Target: Ppx/GppA phosphatase C-terminal domain-containing protein, from a Chloroflexota bacterium: MSSSDRDSSVSALLAQIRVEQPDEDHAQRCAAYASTLFDGLAGPMGLDPSDRDIAIVAAYLHDVGYTRGGRDHHRKSFDVIRELSLPLGRPDDRILAALAARYHGVTAPSIEHAGFQDLDFDDQRRVRRLVGIVRLAAALDASHLGLVESVTVDQTSGALTIVAHASEEPAIERDRLRTAAASLRTLAGLDLRTDVVVAQ

Starting design, a nanobody numbered straight along its chain: EVQLAESGGGLVEPGGSLRLSCAASGRTFSNAPMGWGRQAPGKQRELVATISSNGGENYVDSVKGRFTISRDNAKNTVYLQMNSLKPEDTAVYYCNALYPRGSISFERSWGQGTQVTVSS

Predicted starting complex, target first:
């Protein structure tokens, strides 16, 4: 799939979602990053092409819980996403998106959590990997300032590197990207490197 | 293409207030996150505040509680209300818009700037 085809798919997907966002442009940036991250990481993670829209939707909606008050937006995002009509292929895909959004912070998926405890082993694996993509996407705009203009996933000699391309030093994003990437060892069995390139 | 025109800068005493305005023309204003950056003497330009297309506000820590960004989409205008000004806020203030370059990358456009000077 060409870069232009991916671009059209993301825009068309998001246009079908009717929800008030606390920051619509942050949500759209995170969806765009999730698209690129999925395309570069899905193979190494063992995710199927059918998971792509789940990752994009989860990234788009990850902060939607803020519309219900300021505390515990992660749990509130889970609750909101479960209530939405989403442009996903199967009814269960909504639950996977909701869980991926719930865990985008530092809280790990737990068998004590509603929704996650009810998944079979394969879907729990899918959720952990989707969480990884959403964490990386959210990290790339953690300041909400749009400092990161684009992301690439480089693979050289078997090493995977997430490269953020920024217009000025994105100190918050640099730190959050490193932390999110480190969590992929536990979530997905991946050793990810990170780099930030700042335009002169 | 978008054209951005800032106004409202000037000289003010510490503790004072100024309100900056930025008129946008060319592209649809209501589709773009807008913001303000500043460039102090001898420093690189830095973002200080952004406002999303649907009104979500974001600030750097150094201006939180003192600066308020707002937008009027009907007038294609974005504002920065600056209160409790400090000498450290002295800079040329630039309006900006962040537009998609394709759907997976983004590019920021900047205005010409307006000088804000805070001194006793």
């Amino acid at each position: 799939m060409s870069s232009s085809d991916r671009d059209s798919s993301v825009s068309a997907l998001l246009a079908q979602i009717r929800v008030e966002q606390p920051d619509e442009d942050h949500a759209q940036r995170c969806a765009a990053y999730a698209s690129t991250l999925f395309d570069g990481l899905a193979g190494p993670m063992g995710l199927d092409p059918s998971d792509r829209d789940i990752a994009i939707v989860a990234a788009y909606l990850h902060d939607v819980g803020y519309t219900r008050g300021g505390r515990d937006h992660h749990r509130k995002s889970f609750d909101v996403i479960r209530e939405l009509s989403l442009p996903l292929g199967r009814p269960d895909d909504r639950i996977l998106a909701a869980l991926a959004a719930r865990y985008h912070g530092v809280t790990a998926p737990s068998i004590e959590h509603a929704g996650f405890q009810d998944l079979d082993f394969d879907d729990q694996r899918r959720v952990r990997r989707l969480v990884g993509i959403v964490r990386l996407a959210a990290a790339l705009d953690a300041s909400h300032l749009g400092l990161v203009e684009s992301v690439t996933v480089d693979q050289t000699s078997g090493a995977l590197t997430i490269v953020a391309h920024a217009s000025e030093e994105p100190a918050i994003e640099r730190d959050r990207l490193r932390t999110a990437a480190a969590s992929l060892r536990t979530l997905a069995g991946l050793d990810l490197r990170t780099d930030v390139v700042v335009a002169q | 293409e978008v054209q951005l025109a800032e106004s409202g800068g000037g000289l003010v005493e510490p503790g004072g207030s100024l309100r900056l305005s930025c008129a946008a023309s060319g592209r649809t204003f209501s589709n773009a996150p807008m913001g303000w950056g500043r460039q102090a003497p001898g420093k690189q330009r830095e973002l200080v505040a952004t406002i999303s297309s649907n009104g979500g506000e974001n600030y750097v820590d150094s201006v939180k509680g003192r600066f308020t960004i707002s937008r009027d989409n009907a007038k294609n205008t974005v504002y920065l209300q600056m209160n409790s000004l400090k000498p450290e806020d002295t800079a040329v203030y630039y309006c900006n818009a962040l537009y998609p370059r394709g759907s997976i990358s983004f590019e920021r456009s900047w205005g010409q700037g307006t000088q804000v000077t805070v001194s006793s």

Structures and outcomes alike are computed, not measured: each change in binding reflects how a structure prediction model rates that variant's interface.

### Round 1: p.Gly102Lys

The mutation p.Gly102Lys, in the third binding loop (CDR3), ranks worse than the baseline, which here is the starting design. Gly102 has only light contact with the target's Asp7, on a helix. Lysine brings a positive charge near that acidic residue, yet the model gives no binding arrangement it trusts, so the contacts cannot explain the drop. The long side chain may simply be hard to place where glycine had none. Gly102 stays.

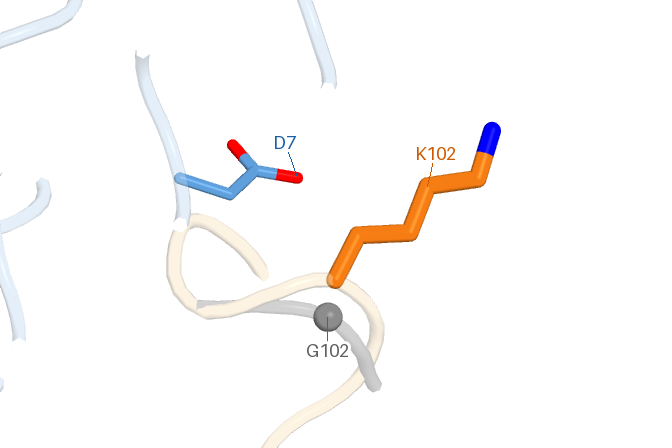
Close-up of p.Gly102Lys with the target's Asp7; the old side chain is gray, the new one orange and the target's residues blue. Here and below, any dashes link polar atoms that lie close in one sampled model; the text goes by what most predictions agree on, which may be fewer bonds.

### Round 2: p.Asn54Ser

With p.Asn54Ser, in the second binding loop (CDR2), the design is predicted to bind far worse. In the baseline, the Asn54 side chain hydrogen-bonds to the backbone of the target's Gln21 and Glu24, where a loop runs into a helix. Serine is also polar but shorter, and it probably cannot reach both places. No reliable pose comes with the variant, so its own contacts remain unknown. The baseline keeps Asn54.

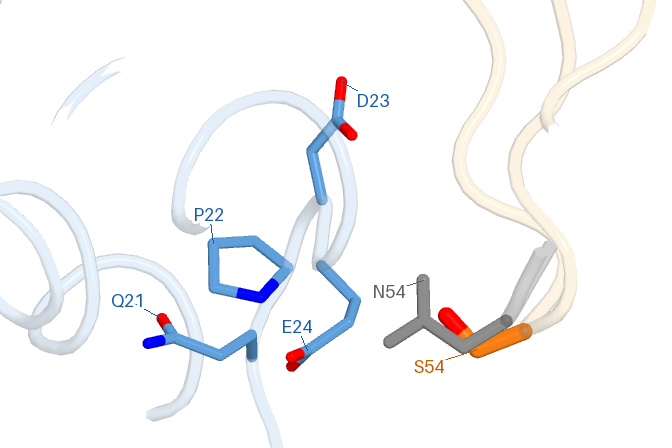
Close-up of p.Asn54Ser, laid onto the earlier design's pose, with the target's Gln21, Pro22, Asp23 and Glu24.

### Round 3: p.Ile104Val

The mutation p.Ile104Val, in CDR3, ranks better than the baseline and is carried forward. Ile104 lies lightly among the target's Ser3, Arg6, Asp7, Ala32, Thr36, Glu149 and Ser150. Val104 keeps light contact with Asp7, Ala32, Thr36 and Glu149, and comes near Ser35. Elsewhere, the binder's Leu47 loses its contact with the target's Leu145. The contacts show no obvious source for the gain. Valine is equally nonpolar but slightly smaller, which may ease the fit.

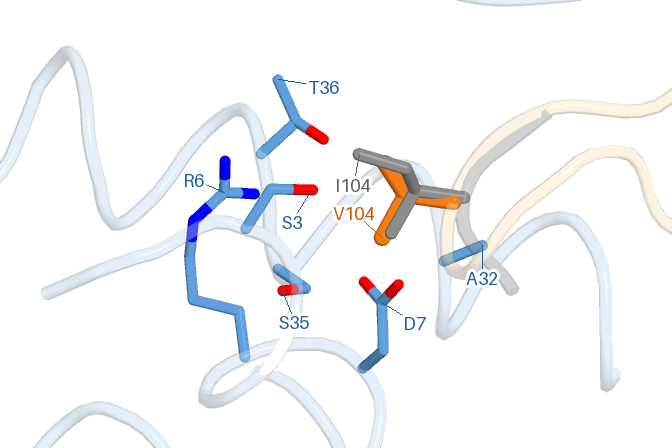
Close-up of p.Ile104Val with the target's Ser3, Arg6, Asp7, Ala32, Ser35 and Thr36.

### Round 4: p.Ser52Tyr

Changing a small CDR2 residue to a large aromatic one, p.Ser52Tyr ranks far worse than the baseline, which now carries Val104. Ser52 rests against the target's Asp25, on a helix. The model offers no dependable placement for Tyr52, so there are no new contacts to compare. Size is the likeliest problem: tyrosine needs much more room than serine does. Ser52 is retained.

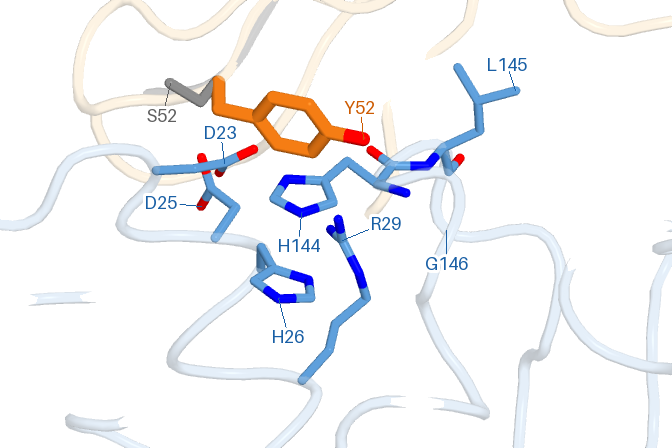
Close-up of p.Ser52Tyr, laid onto the earlier design's pose, with the target's Asp23, Asp25, His26, Arg29, His144, Leu145 and Gly146.

### Round 5: p.Asn54Ile

Position 54 changes again, this time to a nonpolar residue: p.Asn54Ile is predicted to bind far worse. The Asn54 side chain still hydrogen-bonds to the backbone of the target's Gln21 and Glu24. Isoleucine's hydrocarbon side chain cannot form hydrogen bonds, which probably costs the design both links. The variant's pose is not trustworthy enough to show what replaces them. Together with the serine result, this suggests that position 54 needs both polarity and reach. Asn54 remains.

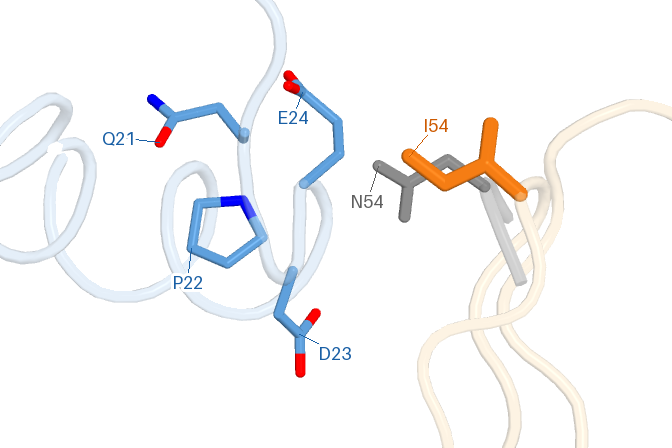
Close-up of p.Asn54Ile, laid onto the earlier design's pose, with the target's Gln21, Pro22, Asp23 and Glu24.

### Round 6: p.Pro33Gln

The mutation p.Pro33Gln, in the first binding loop (CDR1), ranks far better and joins the baseline. Pro33 only rests against the target's Asp25. Gln33 keeps that contact and adds a hydrogen bond from its own backbone to Asp25. Its side chain also hydrogen-bonds to the target's Arg29 and to the backbone of Leu145, so it links a helix to a loop. Nearby, the binder's Asn54 gains contact with the target's Glu24. The gain plausibly comes from glutamine's polar side chain, which can form bonds that proline's ring cannot.

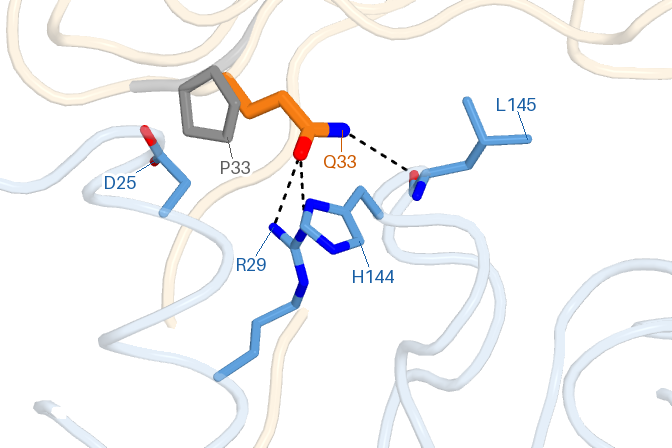
Close-up of p.Pro33Gln with the target's Asp25, Arg29, His144 and Leu145.

### Round 7: p.Asn58Glu with p.Ser103His

Two mutations arrive together, p.Asn58Glu in CDR2 and p.Ser103His in CDR3, and the pair ranks far worse. In the baseline, Asn58 hydrogen-bonds to the target's Asp23 and touches His144, while Ser103 sits against Asp7. Neither new residue has a credible modelled position. Glutamate would bring a negative charge towards the acidic Asp23, so repulsion may contribute, but the round cannot separate that from the effect of the larger histidine. Both original residues stay.

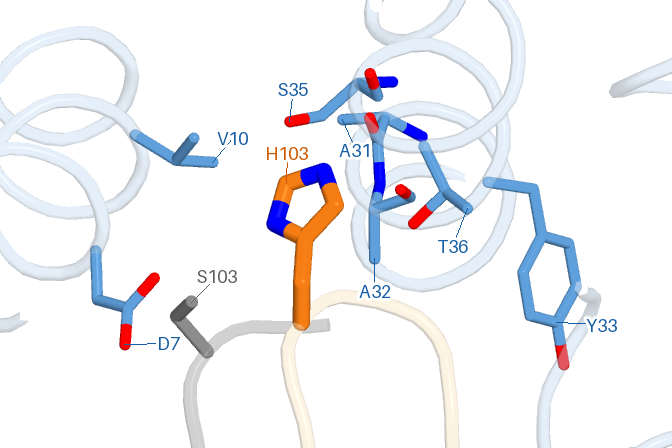
Close-up of p.Ser103His, laid onto the earlier design's pose, with the target's Asp7, Val10, Ala31, Ala32, Tyr33, Ser35 and Thr36.

### Round 8: p.Ser52His with p.Val104Ile

This round joins p.Ser52His in CDR2 to p.Val104Ile in CDR3, which restores the starting residue at 104. The pair is predicted to bind far worse. Ser52 rests against the target's Asp25, and Val104 lies lightly beside Ala32, Tyr33, Ser35 and Thr36. The model settles on no convincing pose for the variant. Histidine, like tyrosine before it, is much bulkier than serine, so crowding at 52 may matter, although the two effects are not isolated. The baseline keeps Ser52 and Val104.

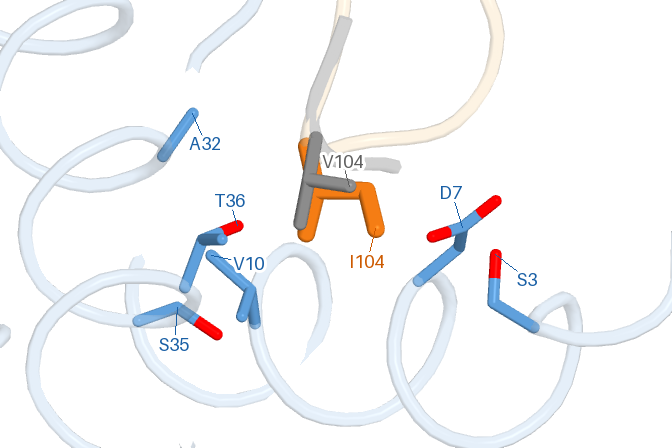
Close-up of p.Val104Ile with the target's Ser3, Asp7, Val10, Ala32, Ser35 and Thr36.

### Round 9: p.Ser53Thr

The CDR2 mutation p.Ser53Thr ranks about level with the baseline and is not carried forward. Ser53 hydrogen-bonds to the target's Asp25 through both its backbone and its side chain. Thr53 preserves both bonds and adds close contact with Asp25, while the binder's Leu98 loses its contact with the target's Arg29. Threonine keeps serine's hydroxyl, which probably explains why so little changes.

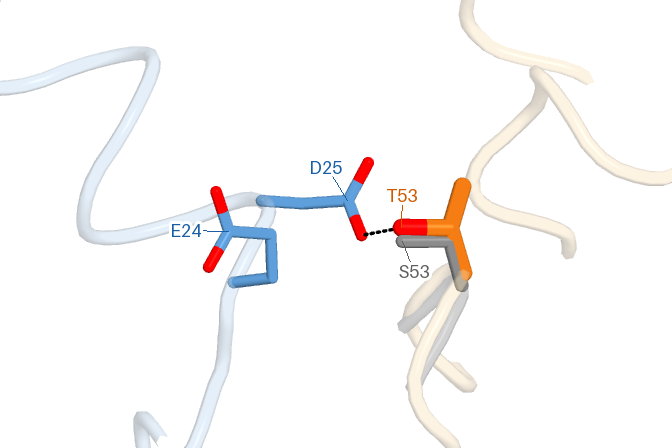
Close-up of p.Ser53Thr with the target's Glu24 and Asp25.

### Round 10: p.Gln33Met with p.Ser103Arg

Combining p.Gln33Met in CDR1 with p.Ser103Arg in CDR3 gives a design that ranks far worse. Gln33 touches the target's Asp25 and bonds to it through its backbone, and its side chain hydrogen-bonds to Arg29 and to the backbone of Leu145. Ser103 sits against Asp7. The variant has no pose firm enough to interpret. Methionine cannot replace glutamine's side-chain hydrogen bonds, a likely cost, but the share due to Arg103 is unknown. Gln33 and Ser103 remain.

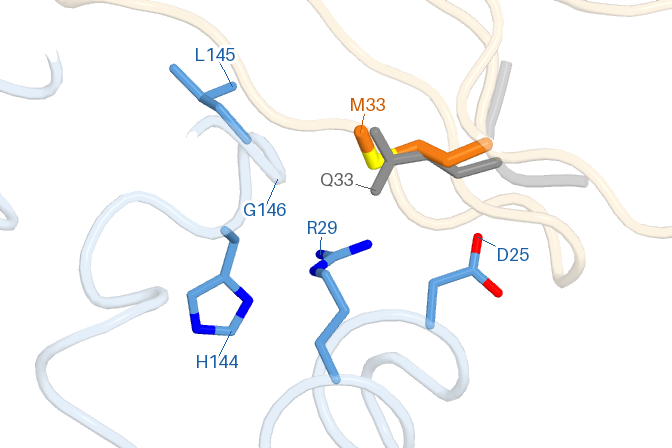
Close-up of p.Gln33Met with the target's Asp25, Arg29, His144, Leu145 and Gly146.

### Round 11: p.Ser105Pro

The mutation p.Ser105Pro, in CDR3, is predicted to bind far worse than the baseline. Ser105 lies against the target's Ser150, on a strand, and its neighbor Phe106 forms a backbone-to-backbone hydrogen bond with the target's Glu149. Proline's ring restricts the shapes a backbone can take, so it may disturb this stretch of the loop. With no reliable pose for the variant, that remains a guess. Ser105 is kept.

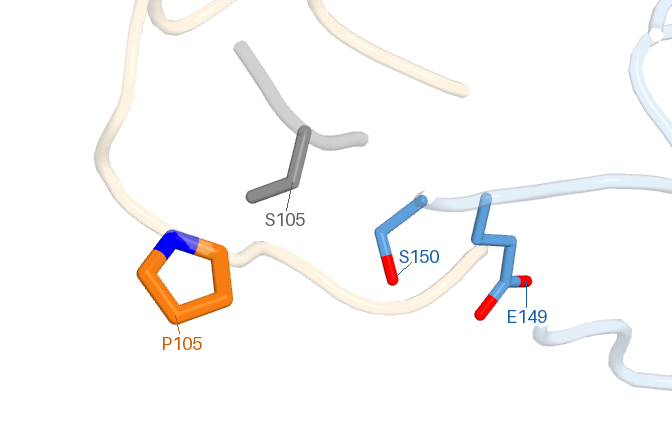
Close-up of p.Ser105Pro, laid onto the earlier design's pose, with the target's Glu149 and Ser150.

### Round 12: p.Ser103Ala

On its own, p.Ser103Ala in CDR3 makes almost no difference to the ranking, and the baseline keeps serine. Ser103 rests against the target's Asp7, and Ala103 does the same. Alanine is similar in size but lacks the hydroxyl, so that group probably adds little here.

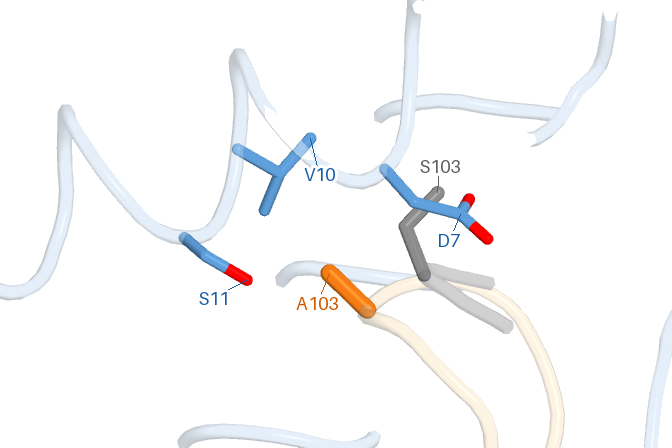
Close-up of p.Ser103Ala with the target's Asp7, Val10 and Ser11.

### Round 13: p.Ser52Arg

A long, positively charged residue enters CDR2 with p.Ser52Arg, which ranks far worse. This time the new contacts are visible. Arg52 still touches the target's Asp25, and it reaches Asp23 to form a salt bridge; the binder's Trp110 also gains contact with the target's Glu168. Against that, Gln33 loses its contact with Asp25, and Asn54 loses its hydrogen bonds to the backbone of Gln21 and Glu24. The bulk of arginine may displace these neighbors, at a cost the salt bridge does not repay. Ser52 stays.

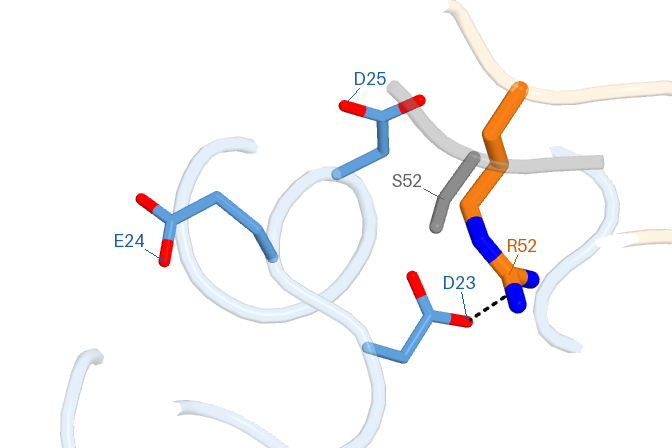
Close-up of p.Ser52Arg with the target's Asp23, Glu24 and Asp25.

### Round 14: p.Ser52Leu with p.Phe106Trp

The pairing of p.Ser52Leu in CDR2 with p.Phe106Trp in CDR3 is predicted to bind far worse. Ser52 sits against the target's Asp25. Phe106 lies against Arg29, Ala32 and Tyr33 on a helix, and its backbone bonds to that of Glu149. No trustworthy pose shows where the new side chains go. Both are larger than the ones they replace, so crowding is plausible, but the round does not reveal which mutation does the harm. Neither is adopted.

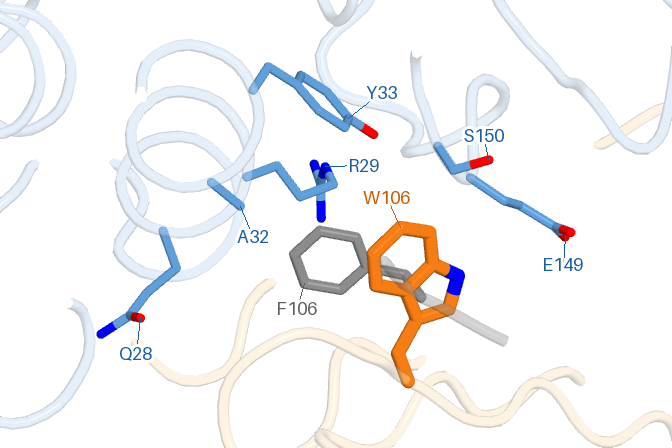
Close-up of p.Phe106Trp, laid onto the earlier design's pose, with the target's Gln28, Arg29, Ala32, Tyr33, Glu149 and Ser150.

### Round 15: p.Ser53Thr with p.Gly56Ala

Here p.Ser53Thr returns alongside p.Gly56Ala, also in CDR2. The pair ranks better, and both mutations enter the baseline. Thr53 keeps its two hydrogen bonds to the target's Asp25 and gains contact with it. Gly56 only grazes Pro22, whereas Ala56 sits against Asp23. Ser52 now hydrogen-bonds to Asp23, Asn54 touches it, and the binder's Arg108 forms a salt bridge with the target's Glu149.

There are losses too: Leu98 leaves Arg29, Phe106 leaves Tyr33, and Arg108 drops its hydrogen bond to the backbone of Leu145. Since Thr53 alone left the ranking level, the gain seems to depend on Ala56, whether by itself or together with Thr53. Its small methyl group may help fill space beside Asp23.

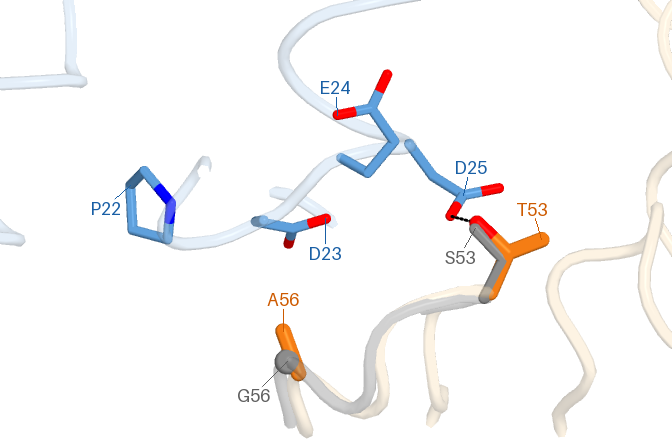
Close-up of p.Ser53Thr and p.Gly56Ala with the target's Pro22, Asp23, Glu24 and Asp25.

### Round 16: p.Leu98Ser

Replacing a nonpolar CDR3 residue with a small polar one, p.Leu98Ser ranks far worse than the baseline. Leu98 rests against the target's Gly146, on a loop. Ser98 has only faint contact with neighboring Leu145, and the whole binder takes up a different pose. Serine lacks leucine's nonpolar bulk, which may be needed to hold this part of the interface together. Leu98 is retained.

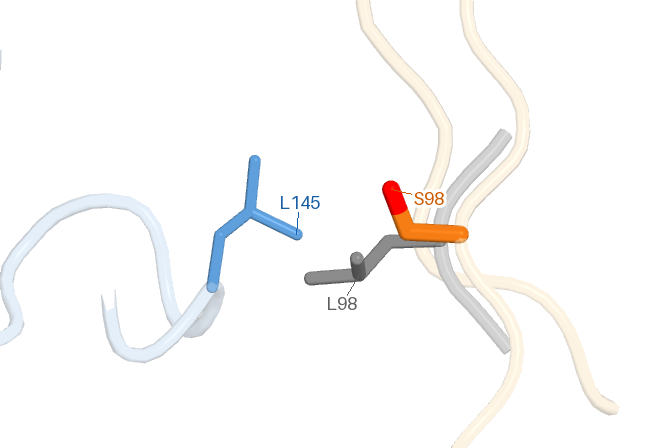
Close-up of p.Leu98Ser, with the old binder laid onto the new pose and the target's Leu145 drawn.

### Round 17: p.Ser103Ala

The mutation p.Ser103Ala is repeated, now on a baseline with Thr53 and Ala56, and again it ranks about the same. Ser103's side chain hydrogen-bonds to the backbone of the target's Asp7, and the residue touches Asp7 and Val10. Ala103 loses the side-chain bond and the contact with Val10, but its own backbone bonds to Asp7. The binder's Phe106 also regains contact with the target's Tyr33. These exchanges may roughly cancel out. Serine stays.

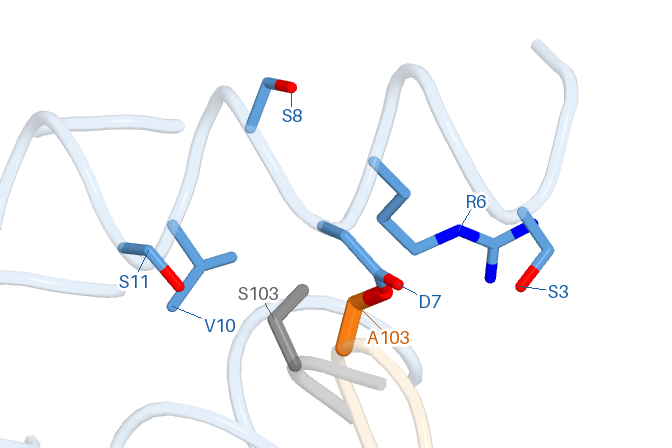
Close-up of p.Ser103Ala with the target's Ser3, Arg6, Asp7, Ser8, Val10 and Ser11.

### Round 18: p.Ala32Asp with p.Thr53Asp

Two acidic residues come in together, p.Ala32Asp in CDR1 and p.Thr53Asp in CDR2, and the design is predicted to bind far worse. Ala32 lies lightly near the target's Asp25, which Thr53 both touches and hydrogen-bonds. In the variant, the binder shifts and neither aspartate holds a steady contact with the target. Ser52 loses its hydrogen bond to Asp23, and Asn54 loses contact with Asp23 and Glu24. Negative charges on both sides probably repel, though the round cannot divide the blame. Ala32 and Thr53 remain.

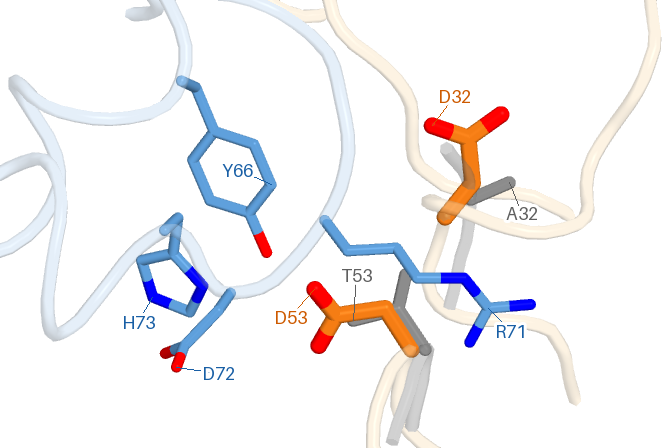
Close-up of p.Thr53Asp and p.Ala32Asp, with the old binder laid onto the new pose and the target's Tyr66, Arg71, Asp72 and His73 drawn.

### The best design

The best design overall is the baseline from round 15. It carries p.Pro33Gln, p.Ser53Thr, p.Gly56Ala and p.Ile104Val, and ranks far better than the starting design.

Best design: EVQLAESGGGLVEPGGSLRLSCAASGRTFSNAQMGWGRQAPGKQRELVATISTNGAENYVDSVKGRFTISRDNAKNTVYLQMNSLKPEDTAVYYCNALYPRGSVSFERSWGQGTQVTVSS

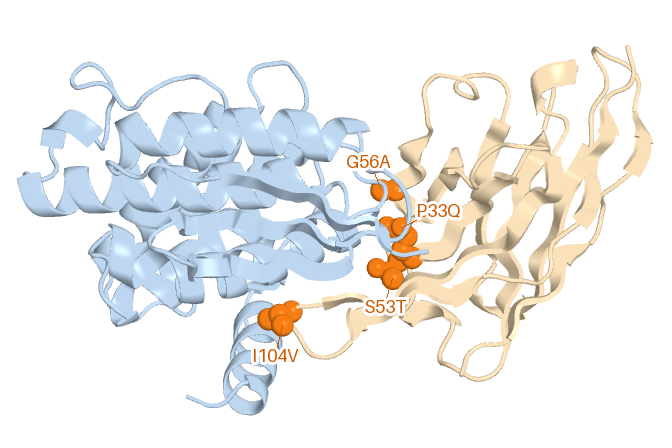
The whole final complex, with the target in pale blue, the binder in pale orange and the side chains that differ from the start as orange spheres.

### What this target favors in a binder

The predictions favor a CDR2 that fits closely around the target's acidic stretch, Asp23 to Asp25. Position 54 calls for asparagine, whose side chain bonds to the target's backbone; serine and isoleucine both rank far worse. Position 52 should stay small, since tyrosine and arginine each fail alone, and histidine and leucine fail within pairs. Position 53 suits a hydroxyl, with serine and threonine nearly equal. Alanine at 56 looks helpful, though it is seen only alongside Thr53.

In CDR1, position 33 favors a polar side chain long enough to reach both Arg29 and the backbone of Leu145, as glutamine does.

In CDR3, leucine at 98 supplies nonpolar bulk, and valine at 104 ranks above isoleucine. Position 103 accepts serine or alanine, position 102 prefers glycine to lysine, and position 105 prefers serine to proline. Phe106 and Arg108 make contacts worth keeping, although Phe106 is tested only within a pair and Arg108 not at all.

Two things are best avoided. Acidic residues facing Asp23 or Asp25 are a likely risk, though they appear only in pairs. Added positive charge is no sure remedy either: Arg52 gains a salt bridge and still ranks far worse. On this surface, the predictions reward fit and well-placed hydrogen bonds over charge alone.